# Mutating a minibinder against a Copia-like protein

The target is a retrotransposon Copia-like N-terminal domain-containing protein from rosids.

Target sequence: MSGENFINSIVRFNGKNYASWEFQFRMYVKGKELWGHVDGSSTAPTDPKELSSWEGKDAKIASWLLSSVEPHMVNNIRGFTTVKQMWDYLRRIYYQHNSARKFQLKLDIGNYR

Starting binder sequence: SRNEEAIRLLERLLEEAEEVEASGAGGPDLEFFRDLLREEIAQFRAALEEVEGDPEKEEALFRRARRHYDLMRFRFEVLLKEIEREEAAQ

Predicted starting complex, target first:
């Protein structure tokens, strides 16, 4: 079971649509005011109470990321302990720096629910 | 038709995005949003032609177009908030 709002917000990453998936995931997480976990600007605090809260948010974002990728990719990333590690791994593998990034965009009308 | 109405909502959203860019507030994310939305509208228009005369497919396309509008509206609002934050930080 996944949150209805998140599933409605993103097309699942299939290994070929990184640019579109990356944009959609980033917009969703920024809309929830949690992007600092993903880009690293929000670091794990040292106070135990604050750490517990931070870890809960990080796990929530990680669950969003894991549910937003095709099942065959989950095993490659579920072993990381933070969402930043998952994000950085995917970016390292799939980010295309050049103009080809612009032309990877596709609407897959059949993937929405 | 319902599908034409739904697609026109997406087209109006594209116009809103273009107006923001014309005001000088654009950036790489808004440029990406505009390009994505323009491509998606073209795909919805092509799909509308393909499904004409098939009520089940017309209904499915309508639901997808309306949902897509809601998603793109949400993303546009996030972009607008980020632009506001950037301006306030200057």
């Amino acid at each position: 079971m996944s949150g209805e709002n998140f599933i409605n917000s993103i097309v699942r990453f299939n290994g070929k649509n990184y640019a579109s998936w990356e944009f959609q995931f980033r917009m969703y997480v920024k809309g929830k005011e949690l992007w600092g976990h993903v880009d690293g600007s929000s670091t794990a605090p040292t106070d135990p109470k604050e750490l517990s809260s931070w870890e809960g948010k990080d796990a929530k974002i990680a669950s969003w990321l894991l549910s937003s990728v095709e099942p065959h990719m989950v095993n490659n990333i579920r072993g990381f302990t933070t969402v930043k590690q998952m994000w950085d791994y995917l970016r390292r593998i799939y980010y295309q720096h050049n103009s080809a990034r612009k032309f990877q965009l596709k609407l897959d009308i059949g993937n929405y629910r | 038709s319902r599908n034409e109405e739904a697609i026109r909502l997406l087209e109006r959203l594209l116009e809103e995005a273009e107006e923001v860019e014309a005001s000088g507030a654009g950036g790489p994310d808004l440029e990406f949003f505009r390009d994505l939305l323009r491509e998606e509208i073209a795909q919805f228009r092509a799909a509308l032609e393909e499904v004409e005369g098939d009520p089940e497919k017309e209904e499915a396309l309508f639901r997808r177009a309306r949902r897509h509008y809601d998603l793109m509206r949400f993303r546009f609002e996030v972009l607008l908030k980020e632009i506001e934050r950037e301006e306030a930080a200057q």

Every structure and effect described here is a computed prediction, with no experiment to confirm it.

## Helix 3 and the target's M27

The binder's R67 grazes the target's N8 and Y112, and its V78 rests on target M27. Is a variant with R67→Y and V78→Q predicted to bind less or more avidly than the starting design, our first reference?

Less avidly, and it cannot be placed on the target with confidence. A polar glutamine may suit methionine poorly, but either mutation could be responsible.

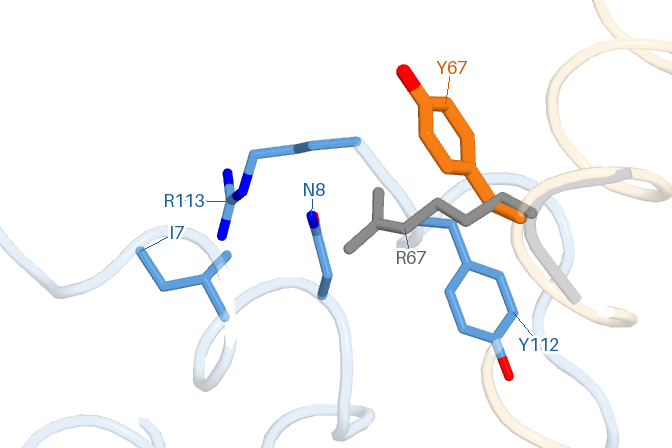
R67→Y laid onto the earlier pose near target N8 and Y112, with the old side chain gray, the new one orange and target residues blue. Each close-up shows one of several predicted models, with close polar atoms joined by dashes; some don't hold up in repeat predictions, and the text doesn't count them.

How is the computed favourability of binding affected by V78→A alone, which trims the valine lying against target M27?

It goes down, and the pose is again uncertain. Alanine probably leaves a gap where valine's branched side chain covers the methionine. V78 stays.

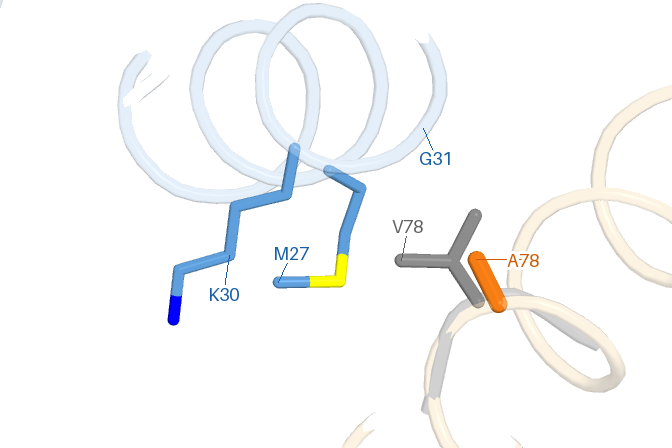
V78→A laid onto the earlier pose, with target M27, K30 and G31.

## Helix 2 and the target's L107 and I109

The binder's E40 lies against target L107. Does E40→S push the predicted affinity up or down?

Up, and this variant becomes the reference. S40 only brushes L107, while binder F32 gains contact with target S20. Removing a charge from beside a leucine may let helix 2 settle more comfortably.

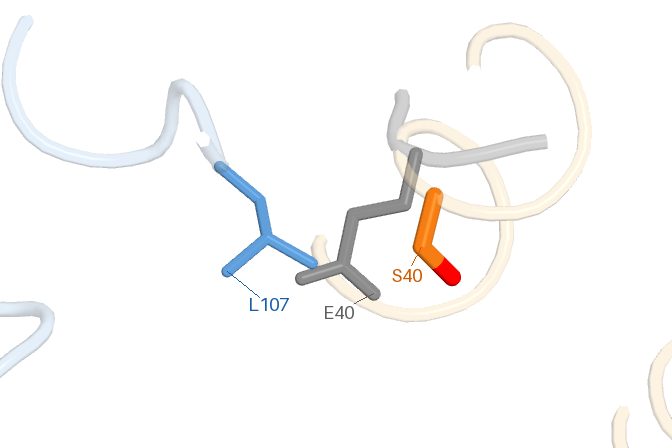
E40→S beside target L107.

The binder's F44 leans on target I109, which its L61, on helix 3, just reaches. With F44→R and L61→A, is binding expected to be less or more avid?

Less avid, so the reference stands. Neither new residue holds a steady target contact. Binder F32 and E39 gain contacts, but L36, Q43 and F74 lose their packing against target F23, L107 and G31, respectively. Giving up both hydrophobic side chains may disturb how the helices sit.

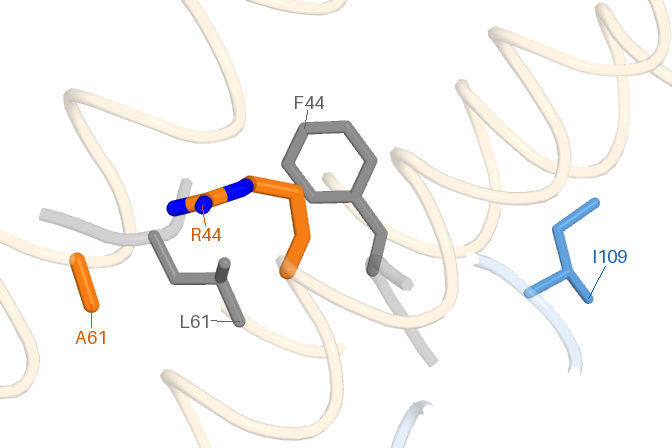
F44→R and L61→A with target I109.

The binder's L36 nestles against target F23 and L107, and in this reference its R67 hydrogen-bonds to target S9. What do L36→Y and R67→D do to the modelled favourability of binding?

It falls steeply, and no reliable pose emerges. Tyrosine may be too bulky for the leucine's place, while aspartate reverses the charge and shortens the reach toward S9. This step cannot separate the two.

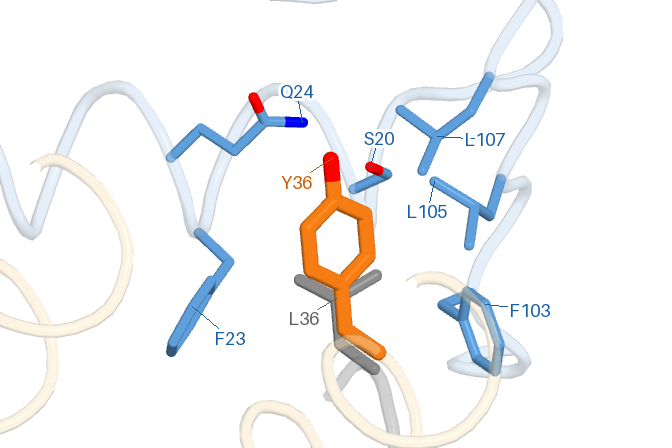
L36→Y among target F23, Q24, L105 and L107.

The binder's D29 forms a salt bridge with target R26. Its Q43 touches target L107 and I109 and hydrogen-bonds to the L107 backbone. Do D29→E and Q43→M move the predicted affinity up or down?

Far down, leaving the binder's placement in doubt. Methionine cannot replace the amide's hydrogen bonding, and a longer acid could alter the salt bridge, though neither effect is isolated here.

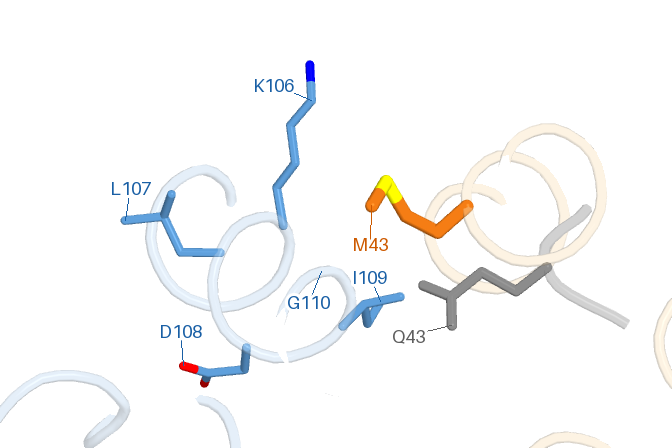
Q43→M beside target L107, D108 and I109.

Is L36→R, on its own replacing the leucine against target F23 and L107, predicted to make binding less or more avid?

Much less avid, with no dependable pose. A long, charged side chain probably fits badly among these hydrophobic residues. The reference still carries only E40→S.

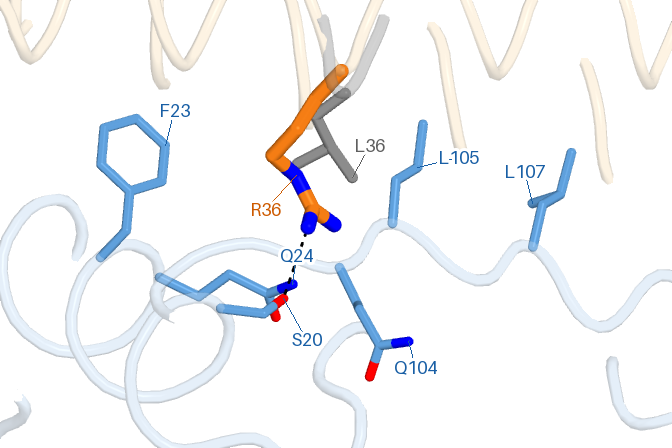
L36→R among target F23, Q24, L105 and L107.

## Around the target's aromatic residues

The binder's H68 both lies against target Y112 and hydrogen-bonds to it. How does H68→L affect the computed favourability of binding?

It drops sharply, and the complex becomes uncertain. Leucine has neither a flat ring nor a polar group, and either could matter next to the tyrosine.

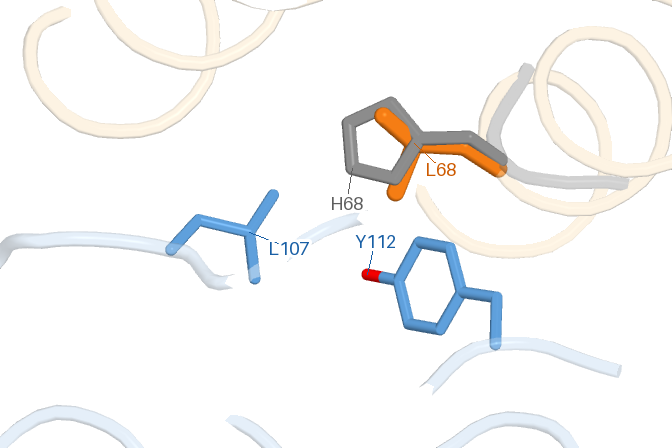
H68→L laid onto the earlier pose, with target L107 and Y112.

A helical turn away, binder R64 skims target I109, G110 and Y112. Does R64→Q push the expected affinity up or down?

Neither direction, it seems, and R64 is retained. Q64 settles against I109 and binder K57 reaches Y112, while binder F32 and Q43 lose touch with target L105 and I109, respectively. Gains and losses may cancel.

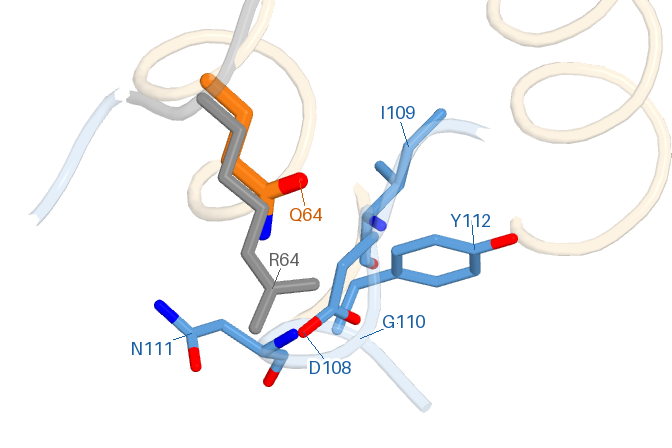
R64→Q near target I109, G110 and Y112.

The binder's D29 pairs with target R26, and its E39 lightly touches target L107. Is the variant with D29→G and E39→I modelled to bind less or more avidly than the reference?

Far less avidly, and without a trustworthy pose. Glycine cannot form the salt bridge and tends to loosen helices, which makes it a plausible cause, although isoleucine may contribute.

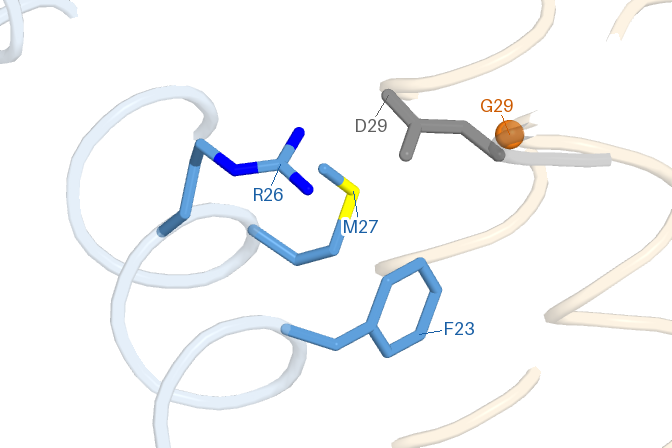
D29→G laid onto the earlier pose, with target F23, R26 and M27.

The binder's F74 covers target Y28 and G31. How does the predicted favourability of binding respond to F74→V?

It goes down, and the docking is unsure. A broad ring can lie close over a glycine, and valine is probably too short to span that surface. F74 stays.

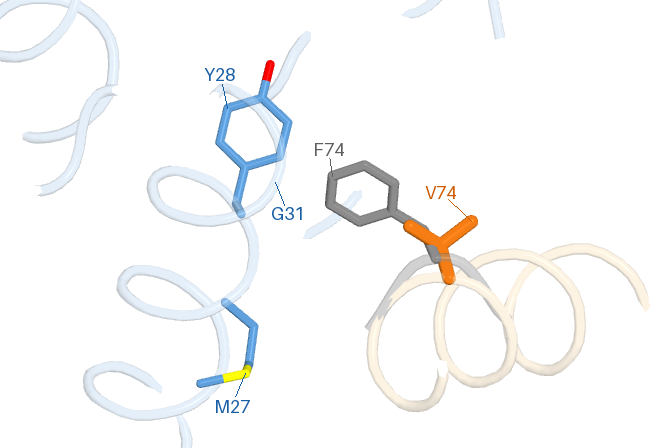
F74→V facing target M27, Y28 and G31.

## Around the target's Q24 and S9

The binder's F44 contacts target I109, while its R75 stretches along target Q24 and M27, hydrogen-bonding to Q24. Do F44→R and R75→L send the predicted affinity up or down?

Up by a large margin, and both enter the reference. L75 keeps contact with Q24 and M27 without the hydrogen bond, and R44 has no steady partner here. Binder D29, F32 and E39 gain contacts with target F23, R101 and L105, respectively. Leucine may cover the methionine without the cost of burying a charge, but the gain belongs to the pair of mutations.

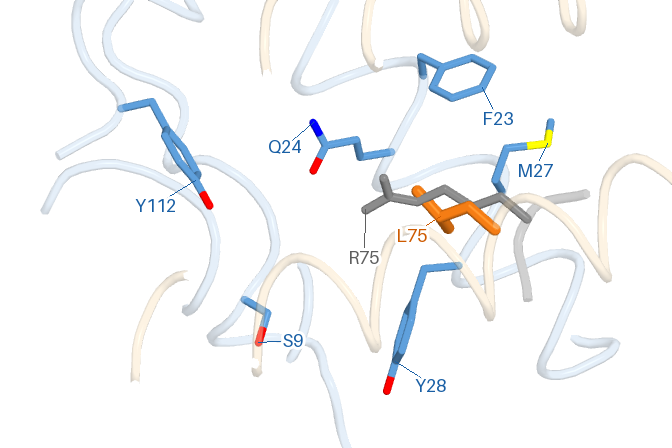
R75→L among target F23, Q24, M27 and Y28.

Binder R67 now makes only glancing contact with target S9. Is the R67→K variant expected to bind less or more avidly?

More avidly, making it the new reference. K67 lies against target N8 and S9, with a backbone hydrogen bond to S9, and binder L71 reaches target M1. Binder D70 and F74 leave target F6, and E82 loses its salt bridge to target K30. The slimmer lysine may fit more closely while keeping the positive charge.

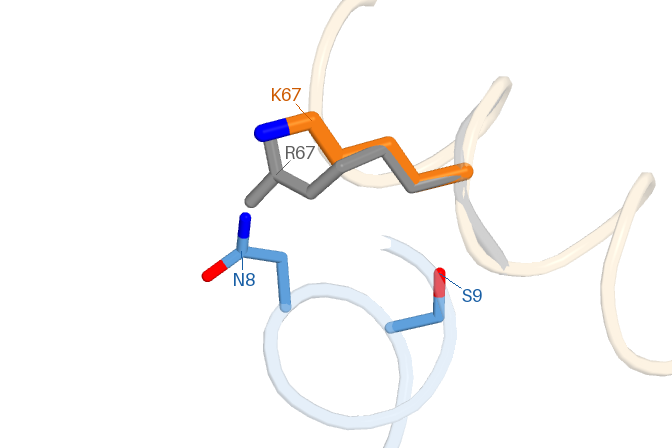
R67→K beside target N8 and S9.

Binder L36 now touches target F23, Q24 and L105, while K67 holds target N8 and S9. How is the modelled favourability of binding affected by L36→Q with K67→E?

It goes down. Q36 hydrogen-bonds to Q24 and touches target L105 and I109 but gives up F23, and E67 scarcely reaches S9. The new hydrogen bond apparently cannot repay the lost packing, though the cost cannot be assigned to one mutation.

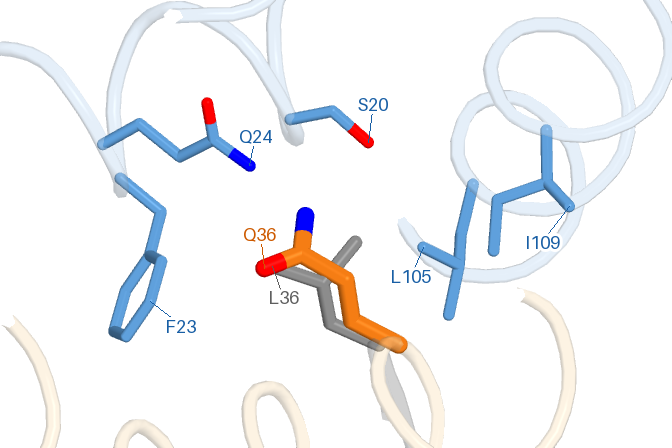
L36→Q among target F23, Q24, L105 and I109.

## The interface rim and the binder's outer surface

In the current reference, binder R44 rests on target Y112 and binder K57 has no lasting target contact. Do R44→F and K57→A push the computed affinity up or down?

Down. The pose shifts, with F44 on target I109 and binder V51, A57 and A60 against Y112. Binder E39 loses I109, and K67 loses its packing on target S9. The added hydrophobic contacts may draw the binder into a poorer overall fit.

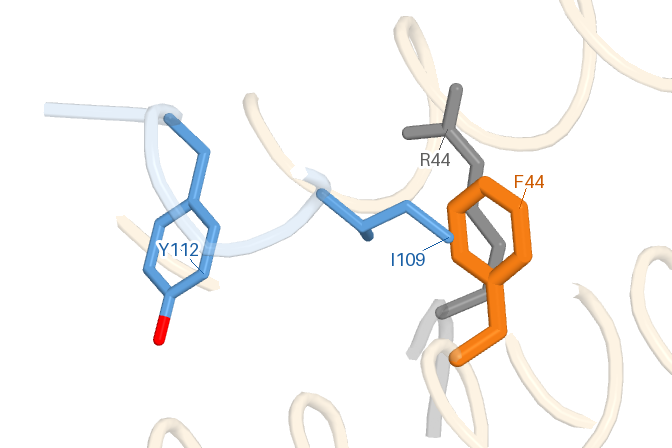
R44→F near target I109 and Y112.

The binder's R2, on helix 1, makes no consistent contact with the target. Is R2→E predicted to leave binding less or more avid?

Less avid. E2 finds no partner either, yet among other distant changes, binder K67 loses its hold on target S9. Local contacts do not explain this result.

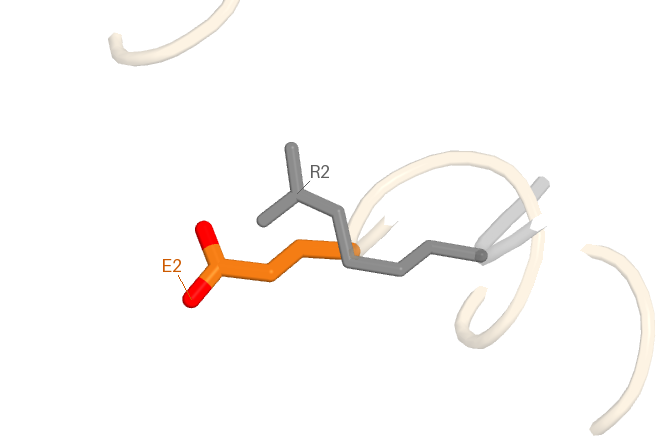
R2→E, with no target residue close enough to draw.

Binder Q43 sits against target I109. What does Q43→E do to the expected favourability of binding?

It goes down, even though E43 keeps that contact and adds a hydrogen bond to the I109 backbone. Contacts with target F6 and the K30 salt bridge return, but binder R44 leaves target Y112 and K67 leaves target S9. Those losses may outweigh the gains.

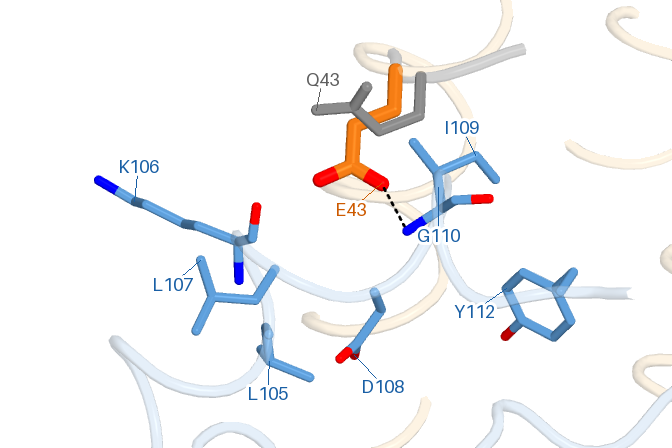
Q43→E near target D108, I109 and Y112.

Does K57→A alone, removing a binder lysine with no steady target partner, move the predicted affinity up or down?

Neither way, apparently, and the reference is unchanged. A57 also lacks a partner, while target Y112 loses its contact with binder R44 and its hydrogen bond to H68 at little cost. This step points to R44→F as the likelier cause of the loss when the two were combined.

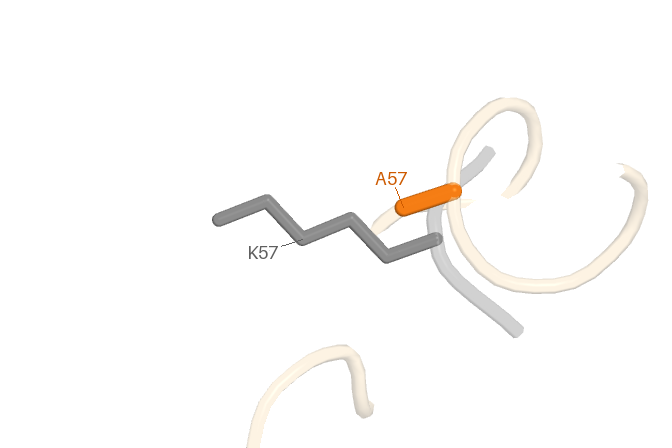
K57→A, with no target residue near enough to show.

Binder D29 touches target F23 and forms a salt bridge with target R26. Is the D29→E variant modelled to bind less or more avidly?

About equally avidly, so D29 stays. E29 keeps both contacts and adds a salt bridge to target R101, while binder H68 loses its hydrogen bond to target Y112. Either acid seems to serve. That casts suspicion on Q43→M in the earlier pairing, although the reference was different then.

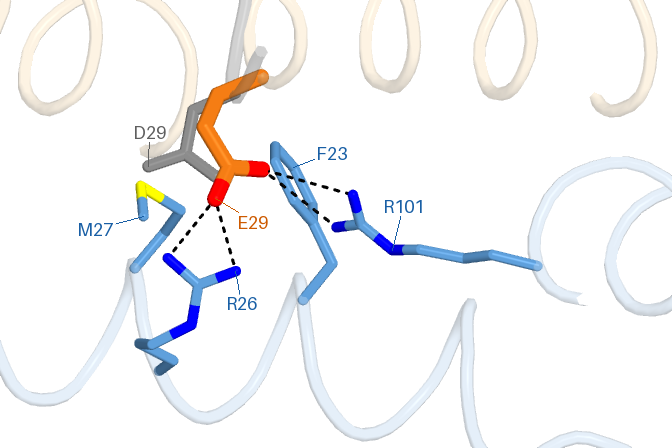
D29→E with target F23, R26 and R101.

## The whole interface

The best design carries E40→S, F44→R, R67→K and R75→L. It is predicted to bind far better than the start, with a confidently modelled interface.

Final binder sequence: SRNEEAIRLLERLLEEAEEVEASGAGGPDLEFFRDLLRESIAQRRAALEEVEGDPEKEEALFRRARKHYDLMRFLFEVLLKEIEREEAAQ

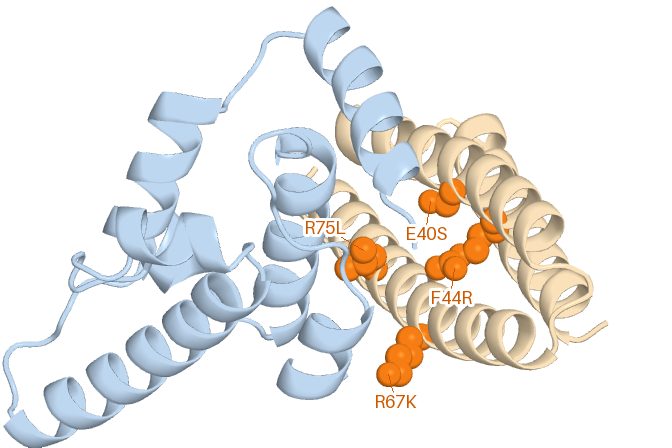
The final complex, with the target pale blue, the binder pale orange and side chains that differ from the start as orange spheres.

The predictions favor a hydrophobic centre spread over two binder helices. F32, F33 and L36 gather around target F23, while L75, V78 and L79 cover target M27. Beside them, binder F74 lays a ring against target Y28, and L71 meets the target's N-terminal stretch.

Around that centre, they favor an acid at binder position 29 for target R26, a small serine at 40, glutamine at 43 against target I109, and lysine at 67 for target N8 and S9. Next to target Y112 they prefer histidine at 68, though its hydrogen bond seems dispensable, and arginine at 44 in a design that also has L75.

They disfavor shrinking binder F74 or V78, putting a charge at 36 or 43, and reversing the charge at 2. Paired mutations also caution, less firmly, against tyrosine or glutamine at 36, glycine at 29 and acids at 67.